# Side-chain edits to a minibinder against UPF0102 protein SAMN02745176_02246

A phenylalanine on a loop of the target, UPF0102 protein SAMN02745176_02246, stands out in the site because both helices of the starting 66-residue minibinder lean against it. Every structure and change in binding described here is a computed prediction, with no laboratory measurement behind it.

Target sequence: MDNRILGEKGEKAAAEYLENKGYRIIERNYKCKLGEIDIIAADNDTIAFIEVKTRSSDNFGQPGEAVNYYKQRKIVQTALSYICDKNLFDWMSRFDVVEVITDNERIIDINLIKNAFEYSGKYGY

Starting binder: QDEDDDDDEDELDEEDRDILQKILRILLTQLREQREVLRKRNSAAVRRALRNIRRPIRILREILRD

The predicted pose of the binder on its target:
């Protein structure tokens, strides 16, 4: 299975996992000029902008990589564009990560990290 | 991919900056409108909307300052 197909499988599994956790999926693979977001979903009165990360079980026991500053900025700019385009000004917003763990191209675990990062600028907190 | 993506992965190009500035203007207009509503009706819903607008404005100003 090539990496593209495994990535698509991981994102589908993440979406199903989120639905089982009570999220309502609004968008998948949202793209605009400013960037892209893997999953956009409602968790009650909060709109969650969700990054899906796939990692191999061969790396099990190693810390998962945090979303780096550049990626955080891209997600945030895209989220702001989405909020304005859809008039979502009444919603709280949050940035989540779903970690999909694979072994021999099979999904063996899925972890949701709510509020995985808050954008605080280049030199912020 | 977009031609503008080849400038610098870590820097805002001029087109992205223009888009973000338009978004900031929209947010500031929304903030002004909600403040007017608050003066007419001080409700929890209006106060929540104001809080939810102020955070994106702060974030966007940080992005544009860089």

That residue is the target's Phe89. The binder's first helix runs from the target's Lys33 and Leu34, past its helical residues Gln77, Ser81 and Cys84, to Phe89. The second helix runs back over target Leu80 toward Tyr119, and an acidic N-terminal loop reaches target Tyr70 and Arg73. Edits always refer to the binder, and each variant is compared with the parent, the best design up to that point.

## 1. E15D/D16E

E15D/D16E ranks about level with the starting design. Both edits keep a negative charge on the first helix but alter its reach. The shorter Asp15 nearly loses touch with target Lys33, while the longer Glu16 stays against Leu34 and moves its salt bridge from Lys33 to Lys74. The pose shifts, and binder Asp10 and Asn52 lose hydrogen bonds. The new pairing may offset these losses, and the parent is kept.

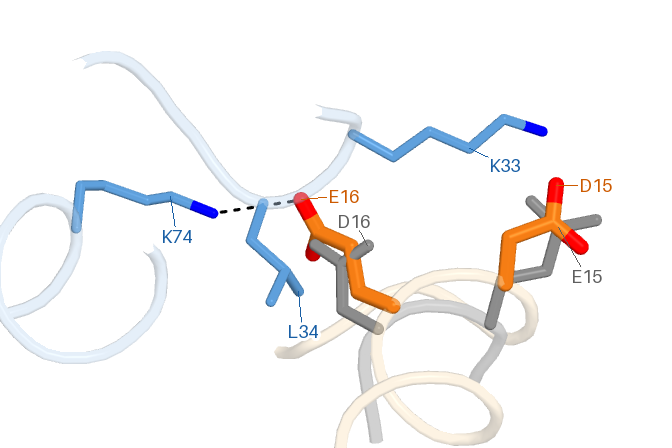
D16E and E15D near target Lys33, Leu34 and Lys74, with old side chains gray, new ones orange and target residues blue. Throughout, dashed lines are the polar contacts of just the one model drawn; only those that persist from model to model count as bonds in the text.

## 2. Q30M/I63L

Q30M/I63L scores below the parent and is dropped. In the parent, Gln30 of the first helix rests on target Phe89, and Ile63 of the second lies against target Arg73 and Tyr119. The variant cannot be placed reliably on the target, so its contacts offer no explanation, and neither edit can be singled out.

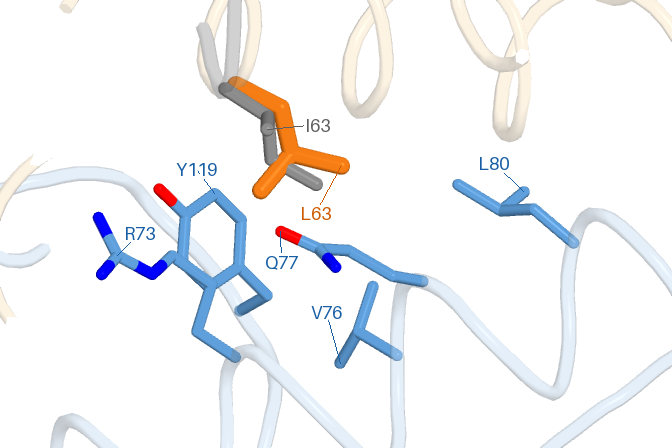
I63L with target Arg73, Val76, Gln77, Leu80 and Tyr119.

## 3. R55I/L60I

With R55I/L60I, the modelled interface deteriorates. On the second helix, Arg55 only grazes target Ser93 and Glu118, whereas Ile55 settles against Tyr119. Position 60 keeps its contact with target Leu80. Binder Asp16 gains a salt bridge to target Lys74, but binder Asn52 moves its backbone hydrogen bond from target Asp90 to Phe89 and leaves Trp91 and Met92. That looser packing, or the loss of a positive charge near Glu118, may outweigh the gains. Neither edit is kept.

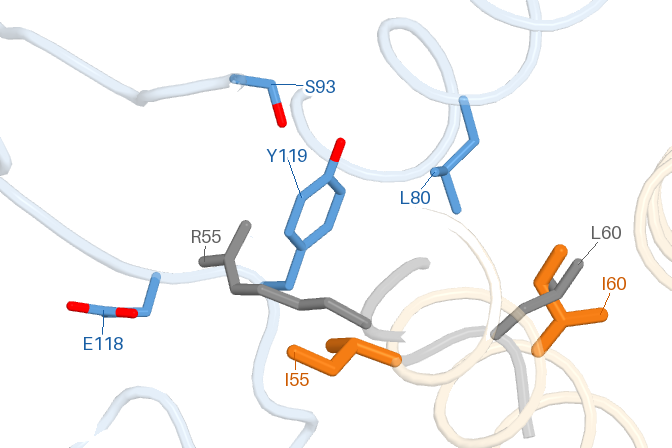
R55I and L60I with target Leu80, Ser93, Glu118 and Tyr119.

## 4. E9P/A44P

Predicted binding is essentially unchanged by E9P/A44P, and the parent stands. In the N-terminal loop, Pro9 lies against target Tyr70 and keeps the backbone hydrogen bond to Arg73, just as Glu9 does, so the acidic side chain appears dispensable. Position 44, in the second helix, has no lasting contact with the target in either form.

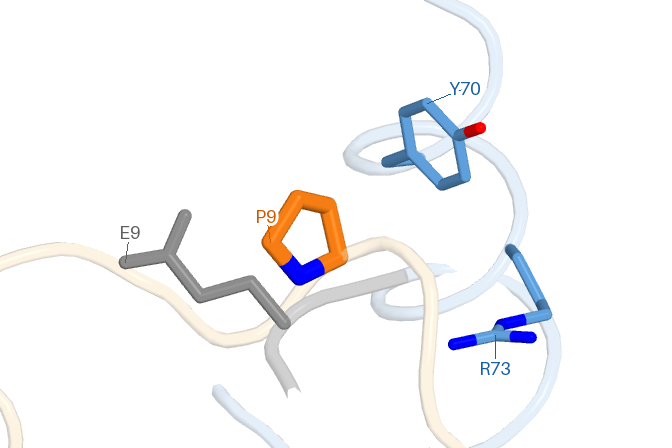
E9P beside target Tyr70 and Arg73.

## 5. L12F/I23L

L12F/I23L scores close to the parent and is not adopted. Loop residue Leu12 only brushes target Arg73 and Gln77, and the larger Phe12 merely brushes Arg73. In the first helix, Leu23 keeps the contacts of Ile23 with target Ser81 and Cys84 and also reaches Leu80. The extra hydrophobic contact brings no clear benefit in this pairing.

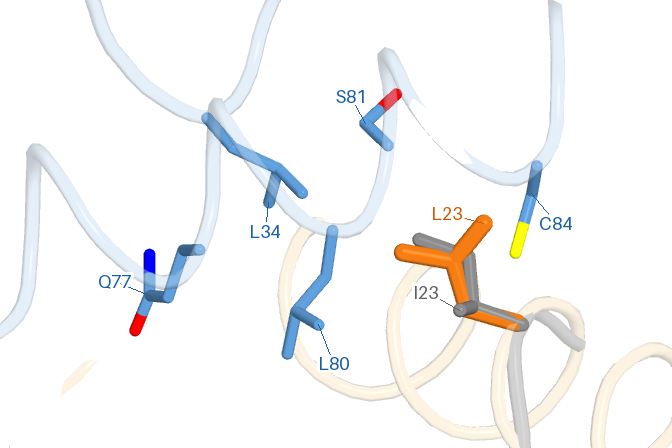
I23L with target Leu34, Gln77, Leu80, Ser81 and Cys84.

## 6. E9P/A49T

E9P/A49T ranks better and becomes the parent. On the second helix, Ala49 scarcely reaches target Phe89 and Asp90, while the branched Thr49 sits against both. Pro9 largely lets go of target Tyr70 and Arg73. Elsewhere, binder Asp16 pairs with target Lys74 and binder Asn52 bonds to the Phe89 backbone, although packing on target Cys84, Trp91 and Tyr119 is lost. Since E9P makes no evident difference in variant 4, a closer fit of Thr49 to the loop is the likelier source of the gain.

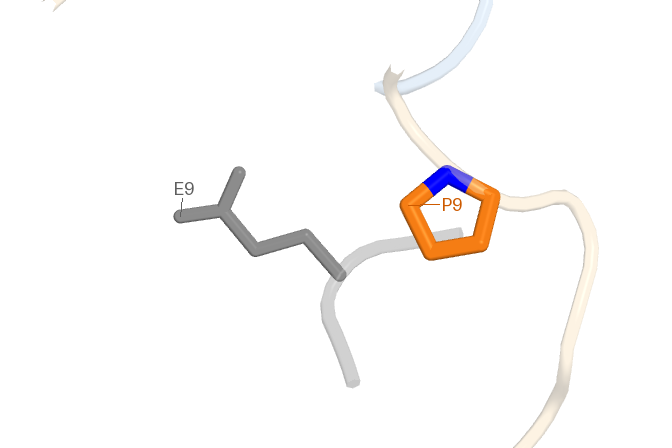
E9P, with the old binder laid onto the new pose and no target residue near enough to be drawn.

## 7. L20R/E62M

Predicted binding is sharply reduced by L20R/E62M, which is discarded. Leu20 of the first helix lies against target Leu34 and Gln77. Arg20 keeps both contacts and adds a hydrogen bond to Gln77, but it brings a positive charge close to target Lys74. On the second helix, Met62 finds target Tyr125, where Glu62 has no stable partner. Charge repulsion at position 20 is a plausible cause, though the two edits are not separated.

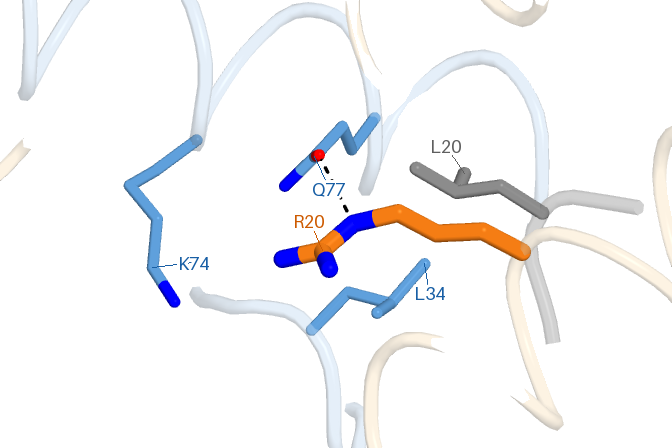
L20R with target Leu34, Lys74 and Gln77.

## 8. D10N/I53V

D10N/I53V leaves the ranking much as it was, and the parent remains. In this parent, loop residue Asp10 touches target Tyr69 and forms a salt bridge with Arg73; the neutral Asn10 simply rests on Arg73. Val53, in the second helix, still meets target Phe89 despite being smaller than isoleucine. Binder Glu15 also loses a salt bridge to target Lys33, suggesting that these outlying charge pairs contribute little.

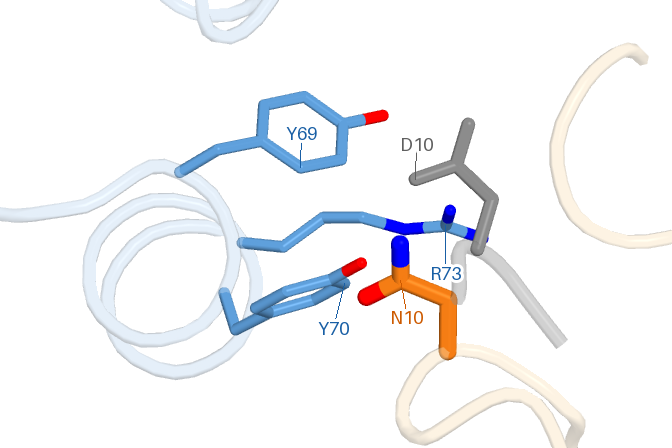
D10N with target Tyr69, Tyr70 and Arg73.

## 9. D5M/I19F

D5M/I19F ranks worse and is set aside. Position 5, in the N-terminal loop, stays clear of the target. On the first helix, Phe19 meets target Lys33 and Leu34 as Ile19 does, while the distant binder Asn52 loses its hydrogen bond to the target's Phe89 backbone. The bulkier ring may nudge the binder out of place, but the local contacts do not explain the decline.

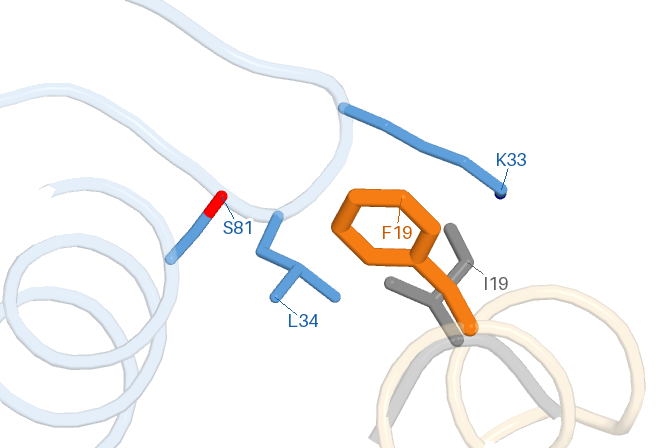
I19F with target Lys33, Leu34 and Ser81.

## 10. E11K/Q30I

The modelled interface holds steady with E11K/Q30I, so neither edit is carried forward. The charge reversal at loop position 11 involves no lasting target contact, although nearby binder Asp13 gains a salt bridge to target Lys33. Ile30 rests on target Phe89 as Gln30 does. A more hydrophobic side chain at this point on the first helix shows no evident advantage.

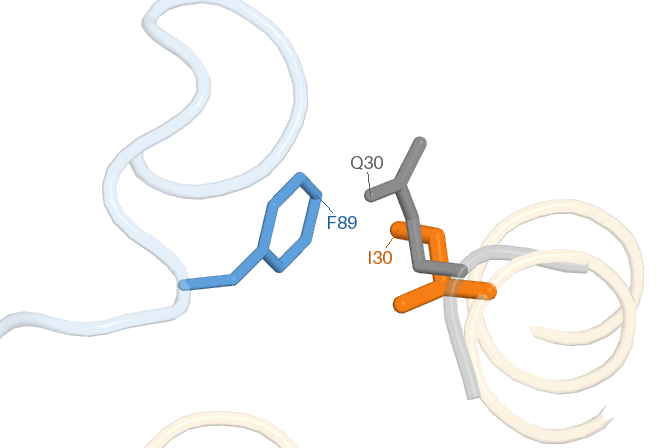
Q30I beside target Phe89.

## 11. L20K/L27I

L20K/L27I scores far below the parent and is rejected. Both leucines belong to the first helix, where Leu20 covers target Leu34 and Gln77, and Leu27 covers target Cys84 and Phe89. No dependable pose emerges for the variant. As in variant 7, a large loss accompanies a positive charge at position 20, which suggests a poor match to a nonpolar contact beside target Lys74. The altered branching at position 27 could also contribute.

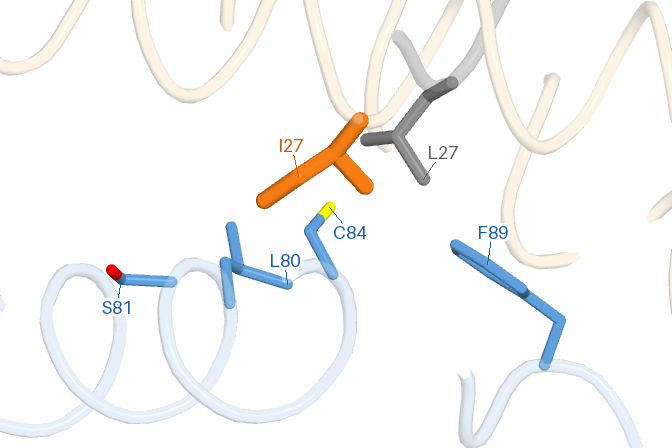
L27I with target Leu80, Ser81, Cys84 and Phe89, the variant being laid onto the earlier design's pose.

## 12. D6V/I59F

The modelled interface improves greatly with D6V/I59F, and this variant becomes the parent. On the second helix, Ile59 touches only target Tyr119. Phe59 keeps that contact and extends to Val76, Gln77, Leu80 and Ser120, spanning the space between a target helix and the neighbouring loop. A broad aromatic ring is well suited to covering such a largely nonpolar surface. Loop position 6 has no steady target contact before or after, so Phe59 probably accounts for the gain, though it is not tested alone.

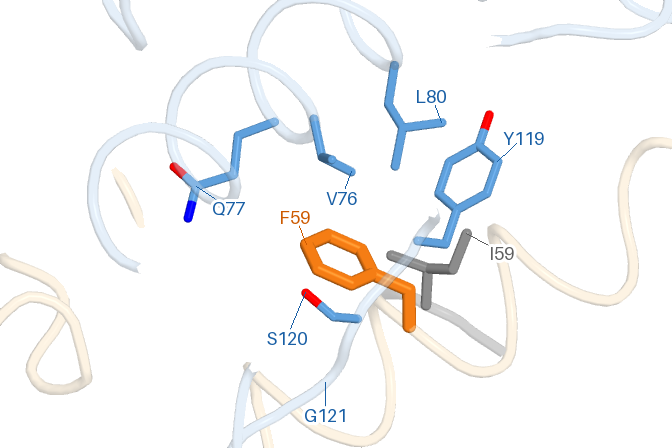
I59F with target Val76, Gln77, Leu80, Tyr119, Ser120 and Gly121.

## 13. P9M/D66Q

P9M/D66Q ranks alongside the parent, which is retained. Pro9 lies against target Tyr70 in this parent, and the more flexible Met9 only skims it. The C-terminal position 66 has no persistent contact as either aspartate or glutamine. Both ends of the binder appear tolerant of change.

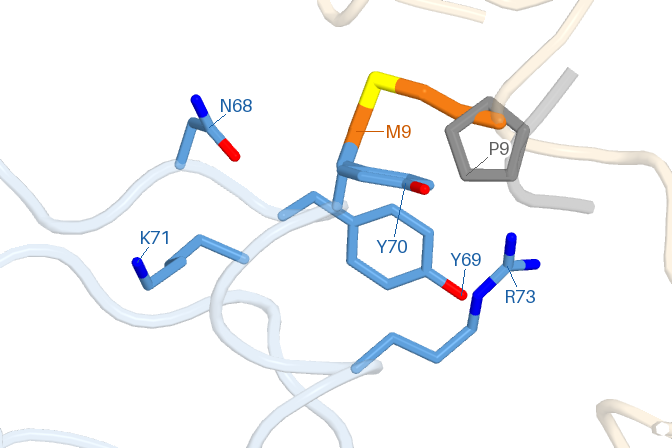
P9M with target Asn68, Tyr69, Tyr70, Lys71 and Arg73.

## 14. D16E/L20M

With D16E/L20M, predicted binding is about the same, and the parent stays. Glu16 preserves the contact with target Leu34 and the salt bridge to Lys74. Met20 covers target Leu34 and Gln77 as leucine does, although binder Phe59 slips off target Tyr119. Methionine is long and flexible like lysine and arginine but uncharged, so its tolerance supports charge as the problem in variants 7 and 11.

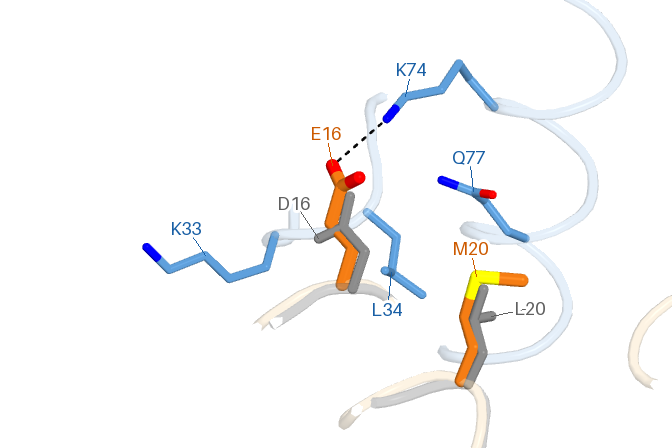
D16E and L20M with target Lys33, Leu34, Lys74 and Gln77.

## 15. D16A/F59Q

D16A/F59Q ranks far worse and is not kept. Ala16 cannot form the salt bridge to target Lys74 and hardly reaches Leu34. The polar Gln59 retains only target Val76 from the surface that Phe59 covers. Binder Arg48 and Asn52 also lose hydrogen bonds to the backbone of target Asp90 and Phe89, respectively. The result fits an important role for the ring at position 59, but the missing acid at position 16 may share the responsibility.

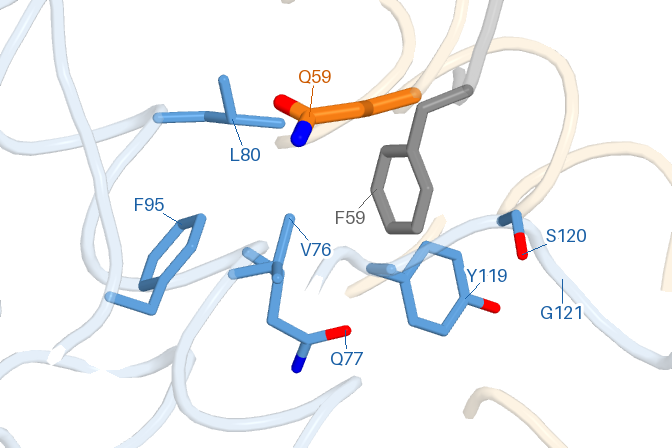
F59Q with target Val76, Gln77, Leu80, Phe95, Tyr119, Ser120 and Gly121.

## 16. I23L/P56W

I23L/P56W scores above the parent and replaces it. Pro56, in the second helix, touches target Leu80 and Tyr119. Trp56 instead reaches a hydrophobic patch formed by target Ala79, Leu80 and Ile83 on a helix and Phe49 and Phe95 on strands. Leu23 has the same partners as Ile23: target Leu80, Ser81 and Cys84.

The pose shifts, moving binder Leu27 from target Cys84 to Leu80, bringing binder Arg48 onto target Met92 and giving binder Asp10 a backbone hydrogen bond to target Arg73. The contact of binder Leu20 with target Gln77 and the salt bridge of binder Asp16 with target Lys74 are lost. Because I23L brings no clear gain in variant 5, burial of the large tryptophan ring is the more probable cause. Removing a proline may also steady the helix.

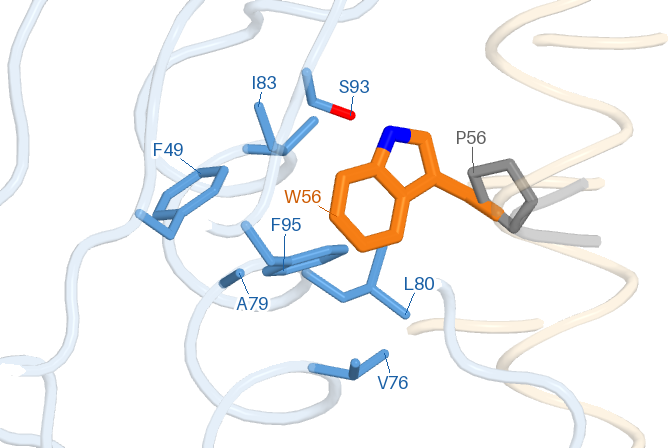
P56W with target Phe49, Val76, Ala79, Leu80, Ile83, Ser93 and Phe95.

## 17. D10G/D66Q

D10G/D66Q makes no appreciable difference to the ranking and is not adopted. Gly10 gives up the contact with target Tyr70 but keeps the backbone hydrogen bond to Arg73, which needs no side chain. At the C-terminus, Asp66 now bonds to target Tyr69 and touches Lys122, whereas Gln66 leaves Lys122 and forms hydrogen bonds with Tyr69, Arg73 and Tyr119. Such bonds at a chain end may do little more than replace bonds to water.

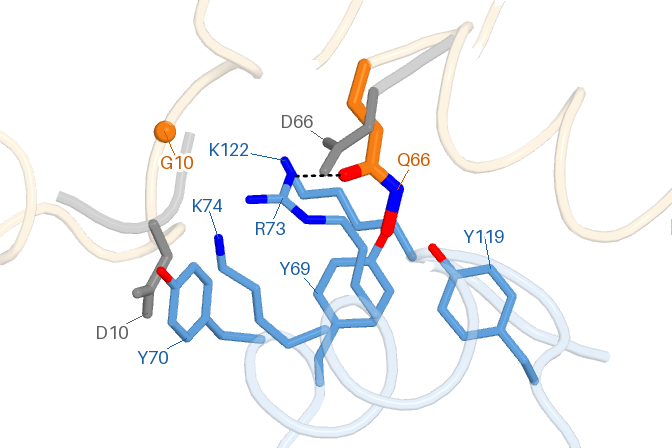
D66Q and D10G with target Tyr69, Tyr70, Arg73, Lys74, Tyr119 and Lys122.

## 18. D10E/I19V

D10E/I19V scores on a par with the parent, which stays in place. Glu10 reproduces the contact with target Tyr70 and the backbone hydrogen bond to Arg73. Val19 still reaches target Lys33 and Leu34. Taken with variant 9, this suggests that position 19 accepts a smaller aliphatic side chain more readily than an aromatic one.

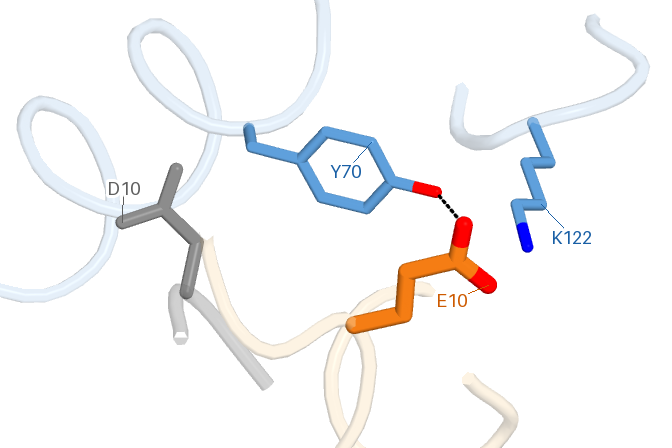
D10E with target Tyr70 and Lys122, the old binder being laid onto the new pose.

## The final design

The best design is variant 16, which carries D6V/E9P/I23L/A49T/P56W/I59F. It ranks far better than the starting design, and its interface is predicted with confidence.

Final binder: QDEDDVDDPDELDEEDRDILQKLLRILLTQLREQREVLRKRNSAAVRRTLRNIRRWIRFLREILRD

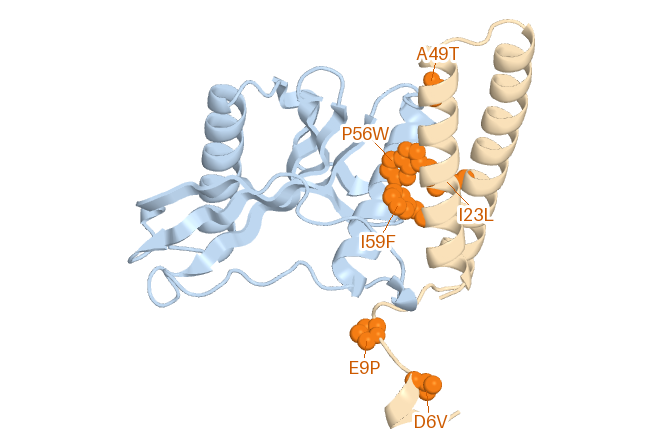
The whole final complex, with the target pale blue, the binder pale orange and side chains that differ from the start as orange spheres.

## What the target wants from a binder

The predictions favor large aromatic side chains on the binder's second helix. In the final model, Trp56 covers the target patch of Phe49, Ala79, Leu80, Ile83 and Phe95, and Phe59 lies against target Val76, Phe95, Glu118 and Tyr119. Threonine at binder position 49 appears to suit the target's Phe89 loop better than alanine. Nearby, binder Asn52 bonds to the backbone of target Phe89 and Trp91, and binder Arg55 pairs with target Glu118. Each gain comes from paired edits, so these assignments remain inferences.

On the first helix, the models favor uncharged, aliphatic side chains: isoleucine or valine at 19, leucine or methionine at 20, and leucine or isoleucine at 23, with Leu27 retained against target Leu80 and Phe89. An acid at position 16 can pair with target Lys33 or Lys74. Edits to the N-terminal loop and the last residue seem to matter little, even when they add hydrogen bonds.

The clearest things to avoid, judging by the largest predicted losses, are a positive charge at binder position 20 and the combined removal of the ring at 59 and the acid at 16. Phenylalanine at 19 and the pairs Q30M/I63L and R55I/L60I are also disfavored, for less certain reasons.